Researcher: The target is the flagellar protein FliT from Rhodocyclales.

Target sequence: MTPNWQPIEALPLIAGMLDDQLHSLHTQVGNLEQCRHRPWVLDGETVNRLQAVFGEQMDSLPVFREQLARWLELPLDEHQRQEINRLNAVLDQMKAAIERILSLAGNIR

Starting binder sequence: MRRLYRALRRAQRRLLRRARRTAKDEDEKIKLIIEIIERFIAVIIDYRNFGDDEKLIEEIRELMREV

Structure prediction before any mutation:
């Protein structure tokens, strides 16, 4: 499966997608933290779906990393370069949040 | 790709708003929100390849039917 690498004009869209994913991940961490002491809230099927989906999201991060790396090889203005550097940090934060989600889901059952 | 993504975001926001308004208690509300976020991520994962517009369109249509 070969990604359709995007031109630099897609940077604002990809940035928005990554920012939205990180926000959703932080919200999900909070939701699952509330479920640590209320295990009856989630059934086993829901926990299994959480583990599958967020595990697959973990596997998607290298594709976004490679897209950012490819953009860094272009002649970029200062704004574009700063934004891509920021997005690499967003990817780091996404990885940490996903790890937390998977840990929380694994402890609920 | 931009129009489809915006439609996905609108659908997610509508689903989250409905869950917060209609859940019978806090346990149901948290469960519904967890599931809505999980589904949003599942759809976004298909964007990681940046080019499967047909599959993505179908997934967004499914989400929009629920709204």
């Amino acid at each position: 499966m070969t990604p359709n690498w995007q031109p630099i004009e897609a940077l604002p869209l990809i940035a928005g997608m990554l920012d939205d994913q990180l926000h959703s991940l932080h919200t999900q961490v909070g939701n699952l933290e509330q479920c640590r002491h209320r295990p009856w809230v989630l059934d086993g099927e829901t926990v299994n779906r959480l583990q599958a989906v967020f595990g697959e999201q973990m596997d998607s991060l290298p594709v976004f990393r490679e897209q950012l790396a490819r953009w860094l090889e272009l002649p970029l203005d200062e704004h574009q370069r700063q934004e891509i550097n920021r997005l690499n940090a967003v990817l780091d934060q996404m990885k940490a949040a996903i790890e937390r989600i998977l840990s929380l889901a694994g402890n609920i059952r | 790709m931009r129009r489809l993504y915006r439609a996905l975001r609108r659908a997610q926001r509508r689903l989250l708003r409905r869950a917060r308004r209609t859940a019978k208690d806090e346990d149901e509300k948290i469960k519904l929100i967890i599931e809505i976020i999980e589904r949003f991520i599942a759809v976004i994962i298909d964007y990681r390849n940046f080019g499967d517009d047909e599959k993505l369109i179908e997934e967004i249509r499914e989400l929009m039917r629920e709204v």

Modeller: All the structures and effects we discuss are computed predictions, not measurements.

Researcher: What does I36T, in the binder's second helix, do?

Modeller: Computed binding stays about the same. Neither isoleucine nor threonine keeps a steady contact with the target here, which probably explains why a smaller, more polar side chain is tolerated. The starting design remains the baseline.

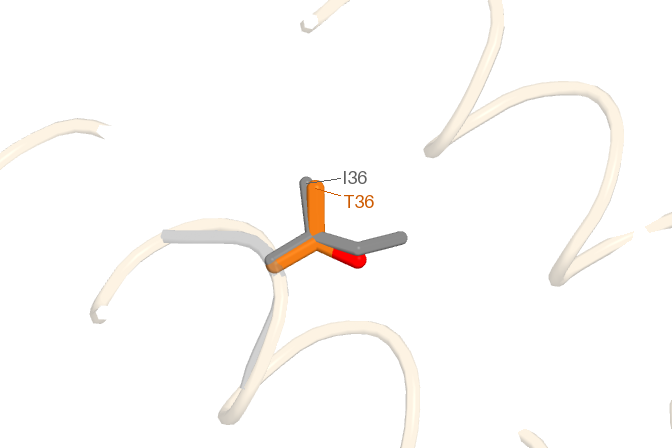
I36T, with the old side chain gray and the new one orange; target residues, blue in these close-ups, are too distant to be drawn. Each close-up shows one of several predicted models, with close polar atoms joined by dashes; the text goes by what most predictions agree on, which may be fewer bonds.

Researcher: And I34T+A42H, in the same helix?

Modeller: Computed binding goes down, so neither is kept. I34 lies against target Q28, N31, L42 and L50. Threonine hydrogen-bonds to Q28 and still meets L42, but no longer reaches N31 or L50. Meanwhile, A42 sits against target V53, whereas histidine only grazes V53 and E56. Lost hydrophobic packing is a plausible cause, though either mutation could be responsible.

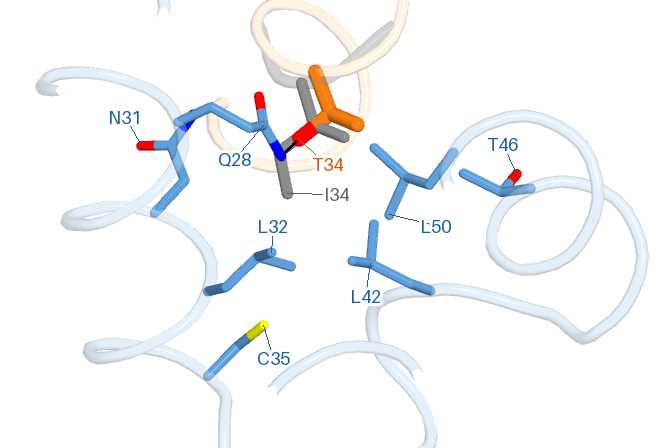
I34T with target Q28, N31, L32, C35, L42, T46 and L50.

Researcher: How about Y5R+I30L, one in each helix?

Modeller: The pair leaves computed binding essentially unchanged and is not adopted. Y5 rests on target L13 and M17 and hydrogen-bonds to D20. Arginine gives up L13 but keeps M17, forms a salt bridge with D20 and hydrogen-bonds to the G16 backbone. At binder position 30, leucine extends the contact from target Q34 to N31, C35 and V41. Gains and losses may cancel, or both mutations may be neutral.

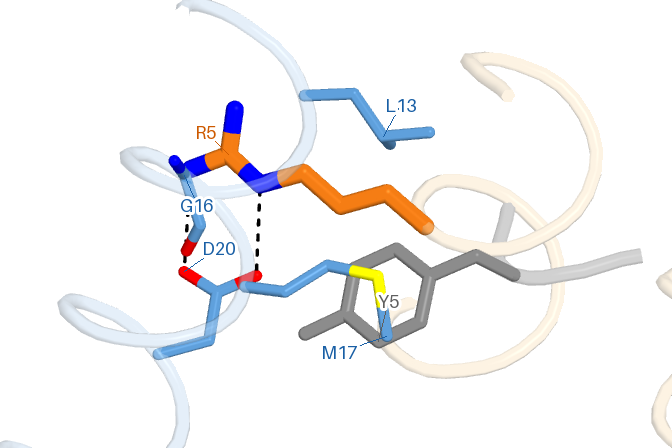
Y5R with target L13, G16, M17 and D20.

Researcher: What happens with D27A+K31M, early in the second helix?

Modeller: Down goes computed binding, and the baseline stays. D27 forms a salt bridge with target R38 and a hydrogen bond to W40. Alanine can make neither and merely brushes V41. Methionine also loosens the contact K31 has with target L42. Removing polar anchors from this loop region of the target probably hurts, but the two effects cannot be separated.

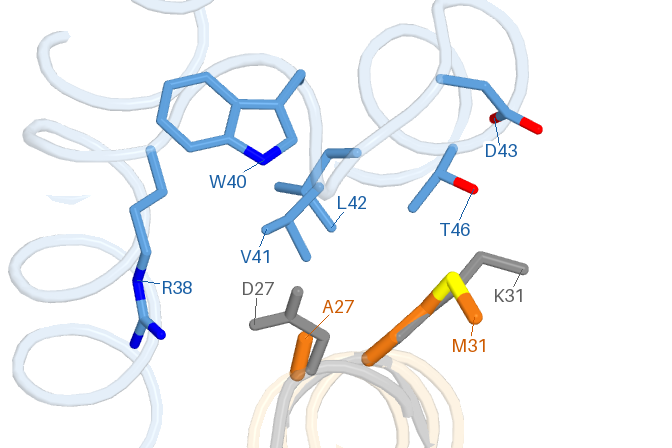
D27A+K31M with target R38, W40, V41, L42, D43 and T46.

Researcher: And I44F, further along that helix?

Modeller: There is no real change in computed binding. Isoleucine touches target Q21, and the larger ring adds M17 and F64. There seems to be room for an aromatic group, but the extra contact brings no evident benefit, so I44 stays.

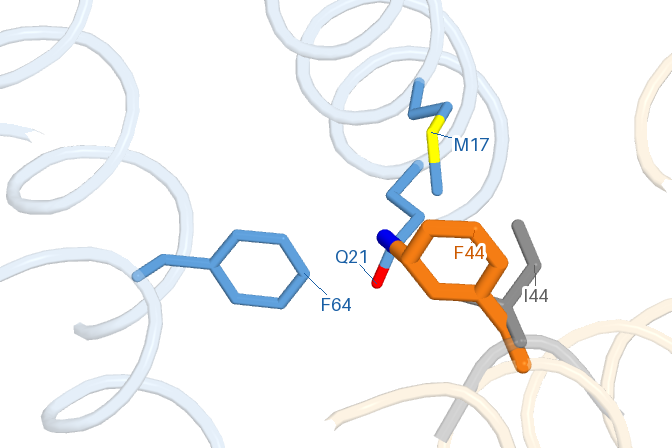
I44F with target M17, Q21 and F64.

Researcher: What about F50S, at the end of the second helix?

Modeller: Computed binding goes up, making this variant the baseline. F50 nestles among target N4, W5, Q6, I14, V63, F64 and Q67, with backbone hydrogen bonds to N4 and Q6. Serine has no steady target contact. Elsewhere, binder I41 gains target Q21, while binder R48 loses its salt bridge with target E56. These contacts do not explain the gain, though accommodating the ring might compromise the fit elsewhere.

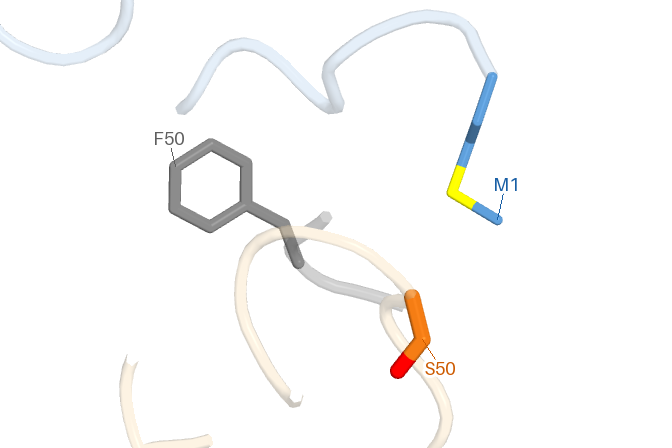
F50S with target M1, the old binder overlaid on the new pose.

Researcher: Does Q12E, in the first helix, change anything?

Modeller: Computed binding holds level. Glutamine and glutamate both just skim target S24, so the added negative charge appears to have little to interact with across the interface. The baseline keeps Q12.

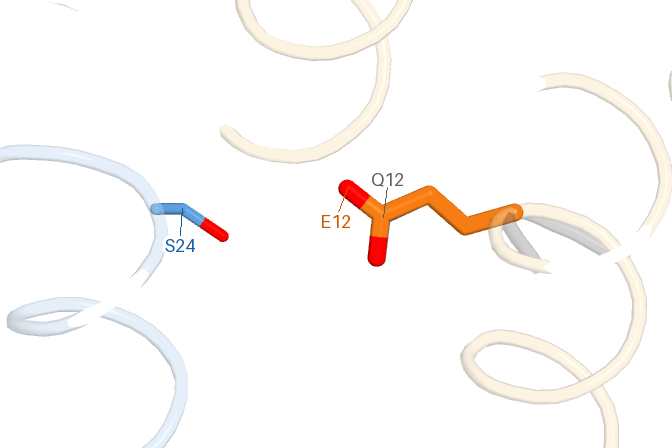
Q12E with target S24.

Researcher: How does I41T+I45V, in the second helix, fare?

Modeller: It comes out about even in computed binding and is not carried forward. Threonine retains the contacts of I41 with target V53, F54 and Q57, but loses Q21. Valine meets target E56 and Q57 just as I45 does. With most of the packing preserved, this baseline seems to tolerate the smaller pair.

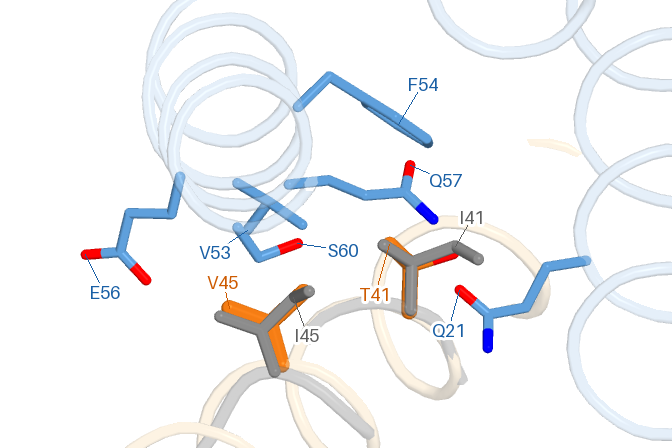
I41T+I45V with target Q21, V53, F54, E56, Q57 and S60.

Researcher: And I33L, also in the second helix?

Modeller: Computed binding hardly moves, so I33 stays. Both isomers sit at the fringe of target Q28 and N31. With so little contact, the branching of the side chain probably matters little.

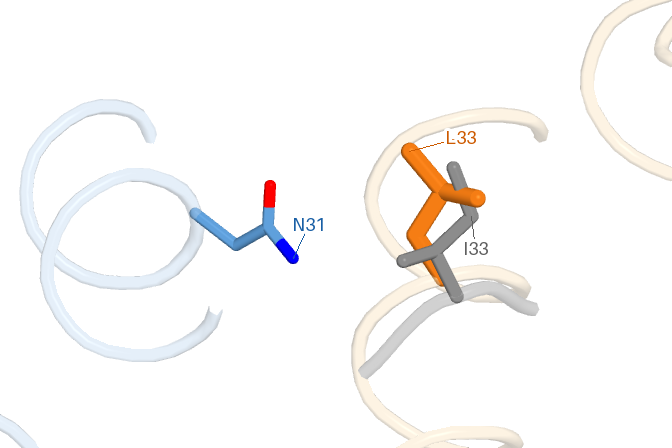
I33L with target N31.

Researcher: What does R2E do, in the loop at the binder's N-terminus?

Modeller: Computed binding is much as before. Arginine and glutamate both lean on target L13, presumably through their carbon stems, which would make the sign of the charge unimportant to that contact. R2 is retained.

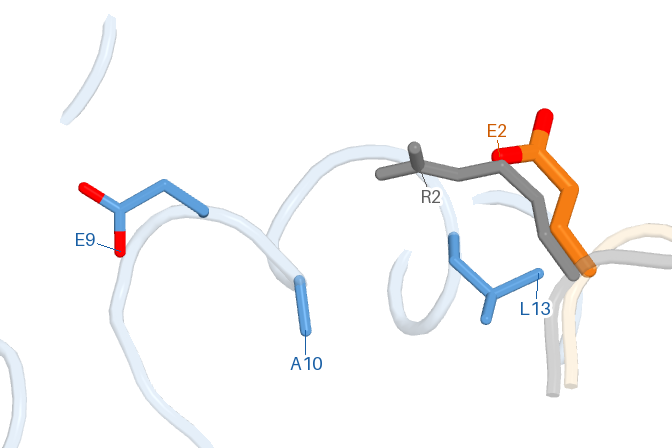
R2E with target E9, A10 and L13.

Researcher: What about E26L, near the start of the second helix?

Modeller: Computed binding goes down sharply, and the mutation is dropped. Glutamate only grazes target R38, whereas leucine settles against N31, Q34 and C35, and the binder shifts position. The salt bridge from binder D27 to target R38 disappears, as does the hydrogen bond from binder Y5 to target D20. The new hydrophobic contact may draw the binder away from better interactions.

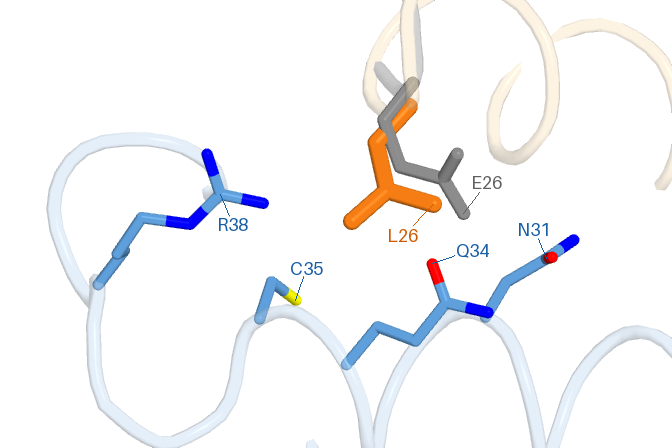
E26L with target N31, Q34, C35 and R38, the old binder overlaid on the new pose.

Researcher: And I30L+G51F, in the second helix and the loop after it?

Modeller: With this pair computed binding goes up, and it joins F50S in the baseline. Leucine again spreads from target Q34 onto N31, C35 and V41. Phenylalanine rests on target Q6, where glycine has no steady contact. Binder F40 also gains target D20, and binder I44 gains target M17. Broader packing at both ends of the helix may help, but neither mutation is tested alone, and I30L brings no gain when paired with Y5R.

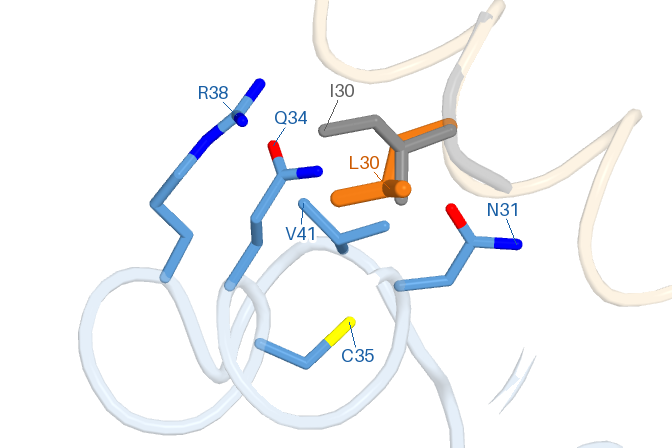
I30L with target N31, Q34, C35, R38 and V41.

Researcher: What does S50F, at the helix's end, do on this baseline?

Modeller: Computed binding goes down, so serine stays. Here S50 makes a backbone hydrogen bond to target N4. Phenylalanine keeps that and adds packing against N4, W5, Q6, I14, F64 and Q67. However, binder F40 loses target D20 and binder I41 loses target Q21. As before, the ring makes more local contacts yet fares worse, perhaps by altering how the helix sits.

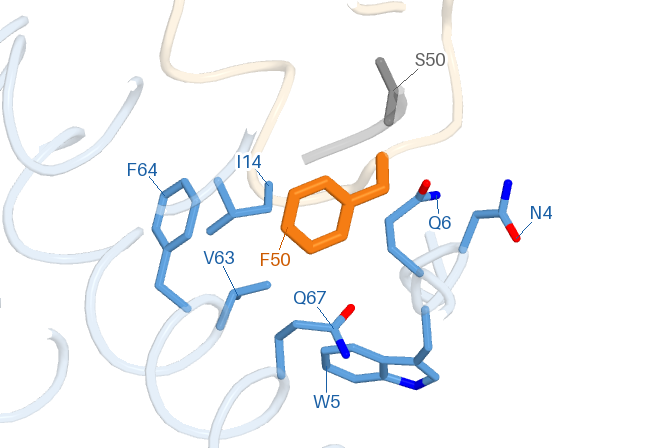
S50F with target N4, W5, Q6, I14, V63, F64 and Q67, the old binder overlaid on the new pose.

Researcher: And I41T by itself, in the middle of that helix?

Modeller: This time computed binding goes down, and I41 is kept. Threonine again holds target V53, F54 and Q57 while losing Q21. Binder I37, F40 and I44 also lose target S24, D20 and M17, respectively. Since I41T is tolerated with I45V on the earlier baseline, the cost seems to depend on context, possibly on the newer contacts of F40 and I44.

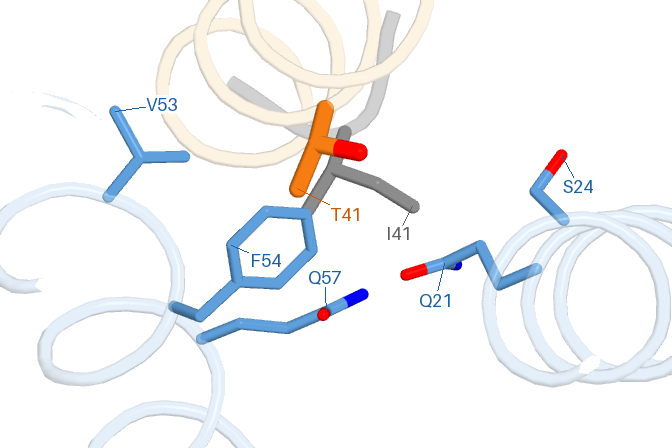
I41T with target Q21, S24, V53, F54 and Q57.

Researcher: How do R2E+S50F behave together?

Modeller: Computed binding goes down a long way, and the baseline stands. Glutamate touches target L13, which R2 no longer steadily does. F50 finds no steady contact, and the backbone bond from S50 to target N4 is gone. Binder F40 and I44 lose target D20 and M17. S50F is already unfavorable alone, but the contacts do not clearly explain the deeper fall, given that R2E is neutral on the earlier baseline.

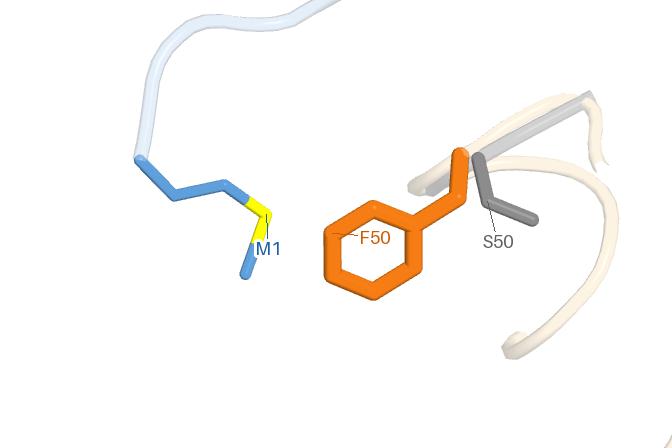
S50F with target M1.

Researcher: What about I41V?

Modeller: Computed binding goes down, leaving isoleucine in place. Valine, like threonine, keeps target V53, F54 and Q57 but misses Q21, and binder F40 and I44 again lose target D20 and M17. Because valine is nonpolar, the shared problem on this baseline is more likely shorter reach than threonine's hydroxyl.

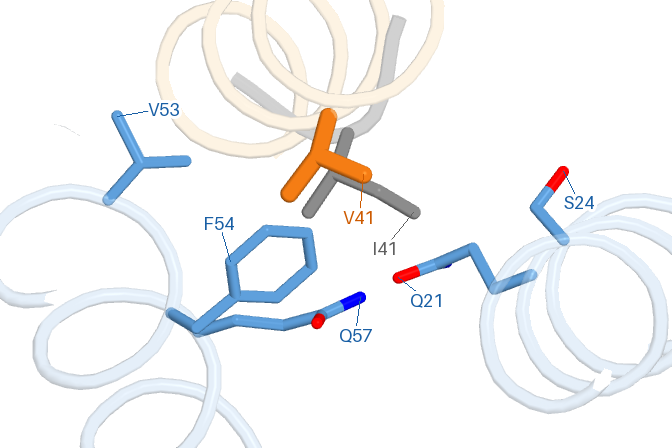
I41V with target Q21, S24, V53, F54 and Q57.

Researcher: And M1L+E38L, at the N-terminus and in the second helix?

Modeller: Computed binding goes down steeply, so neither is adopted. L1 touches target L13 just as methionine does. E38 lies against target L50 and V53 while forming a salt bridge with R49. Leucine keeps that packing and adds F54, but cannot pair with the arginine's charge. Binder K31 also loses its salt bridge to target D43. Lost charge pairing is a reasonable suspect, although E38L is not isolated.

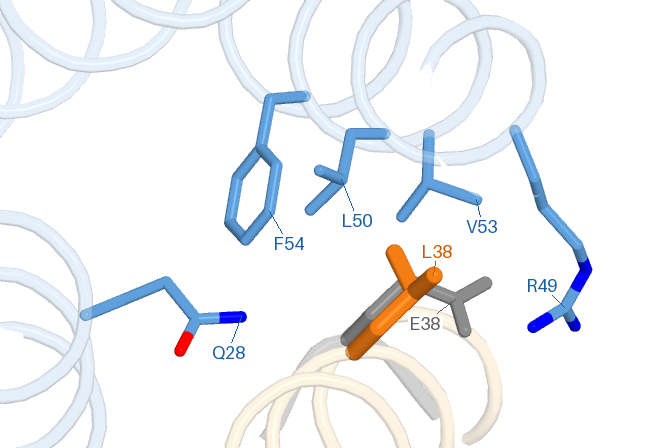
E38L with target Q28, R49, L50, V53 and F54.

Researcher: Which design is best overall?

Modeller: The one carrying I30L+F50S+G51F. Its computed binding is far above that of the starting design, and its interface is predicted with confidence.

Final binder sequence: MRRLYRALRRAQRRLLRRARRTAKDEDEKLKLIIEIIERFIAVIIDYRNSFDDEKLIEEIRELMREV

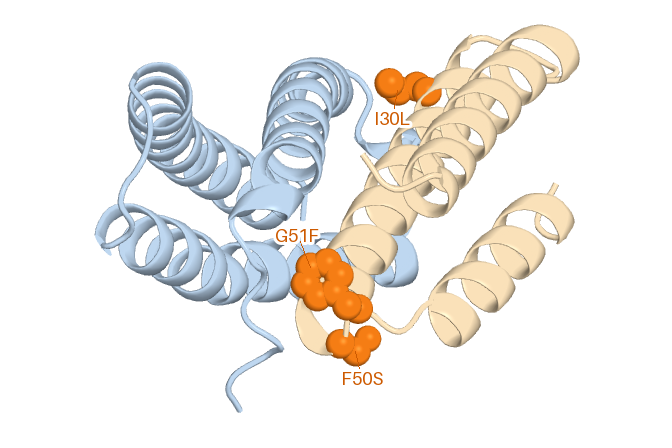
The final complex, with the target pale blue, the binder pale orange and the side chains that differ from the start as orange spheres.

Researcher: So what does this target want from a binder?

Modeller: The predictions favor a helix with a hydrophobic face and well-placed charges. Binder I34 packs against target L42 and L50, A42 against V53, and I41 spans Q21, V53 and F54, where the final design prefers isoleucine's full length. Acidic side chains suit binder positions 27, facing target R38, and 35 and 38, facing R49, while binder K31 pairs with target D43. From the first helix, Y5 and R9 engage target D20. The support for several of these comes only from paired mutations or modelled contacts.

The predictions also favor serine over phenylalanine at binder position 50, and L30 and F51 as a pair. Peripheral positions 12, 33 and 36 tolerate the substitutions tried. They argue against leucine at 26, against trading salt bridges for hydrophobic side chains, and against assuming that more contacts mean a better design.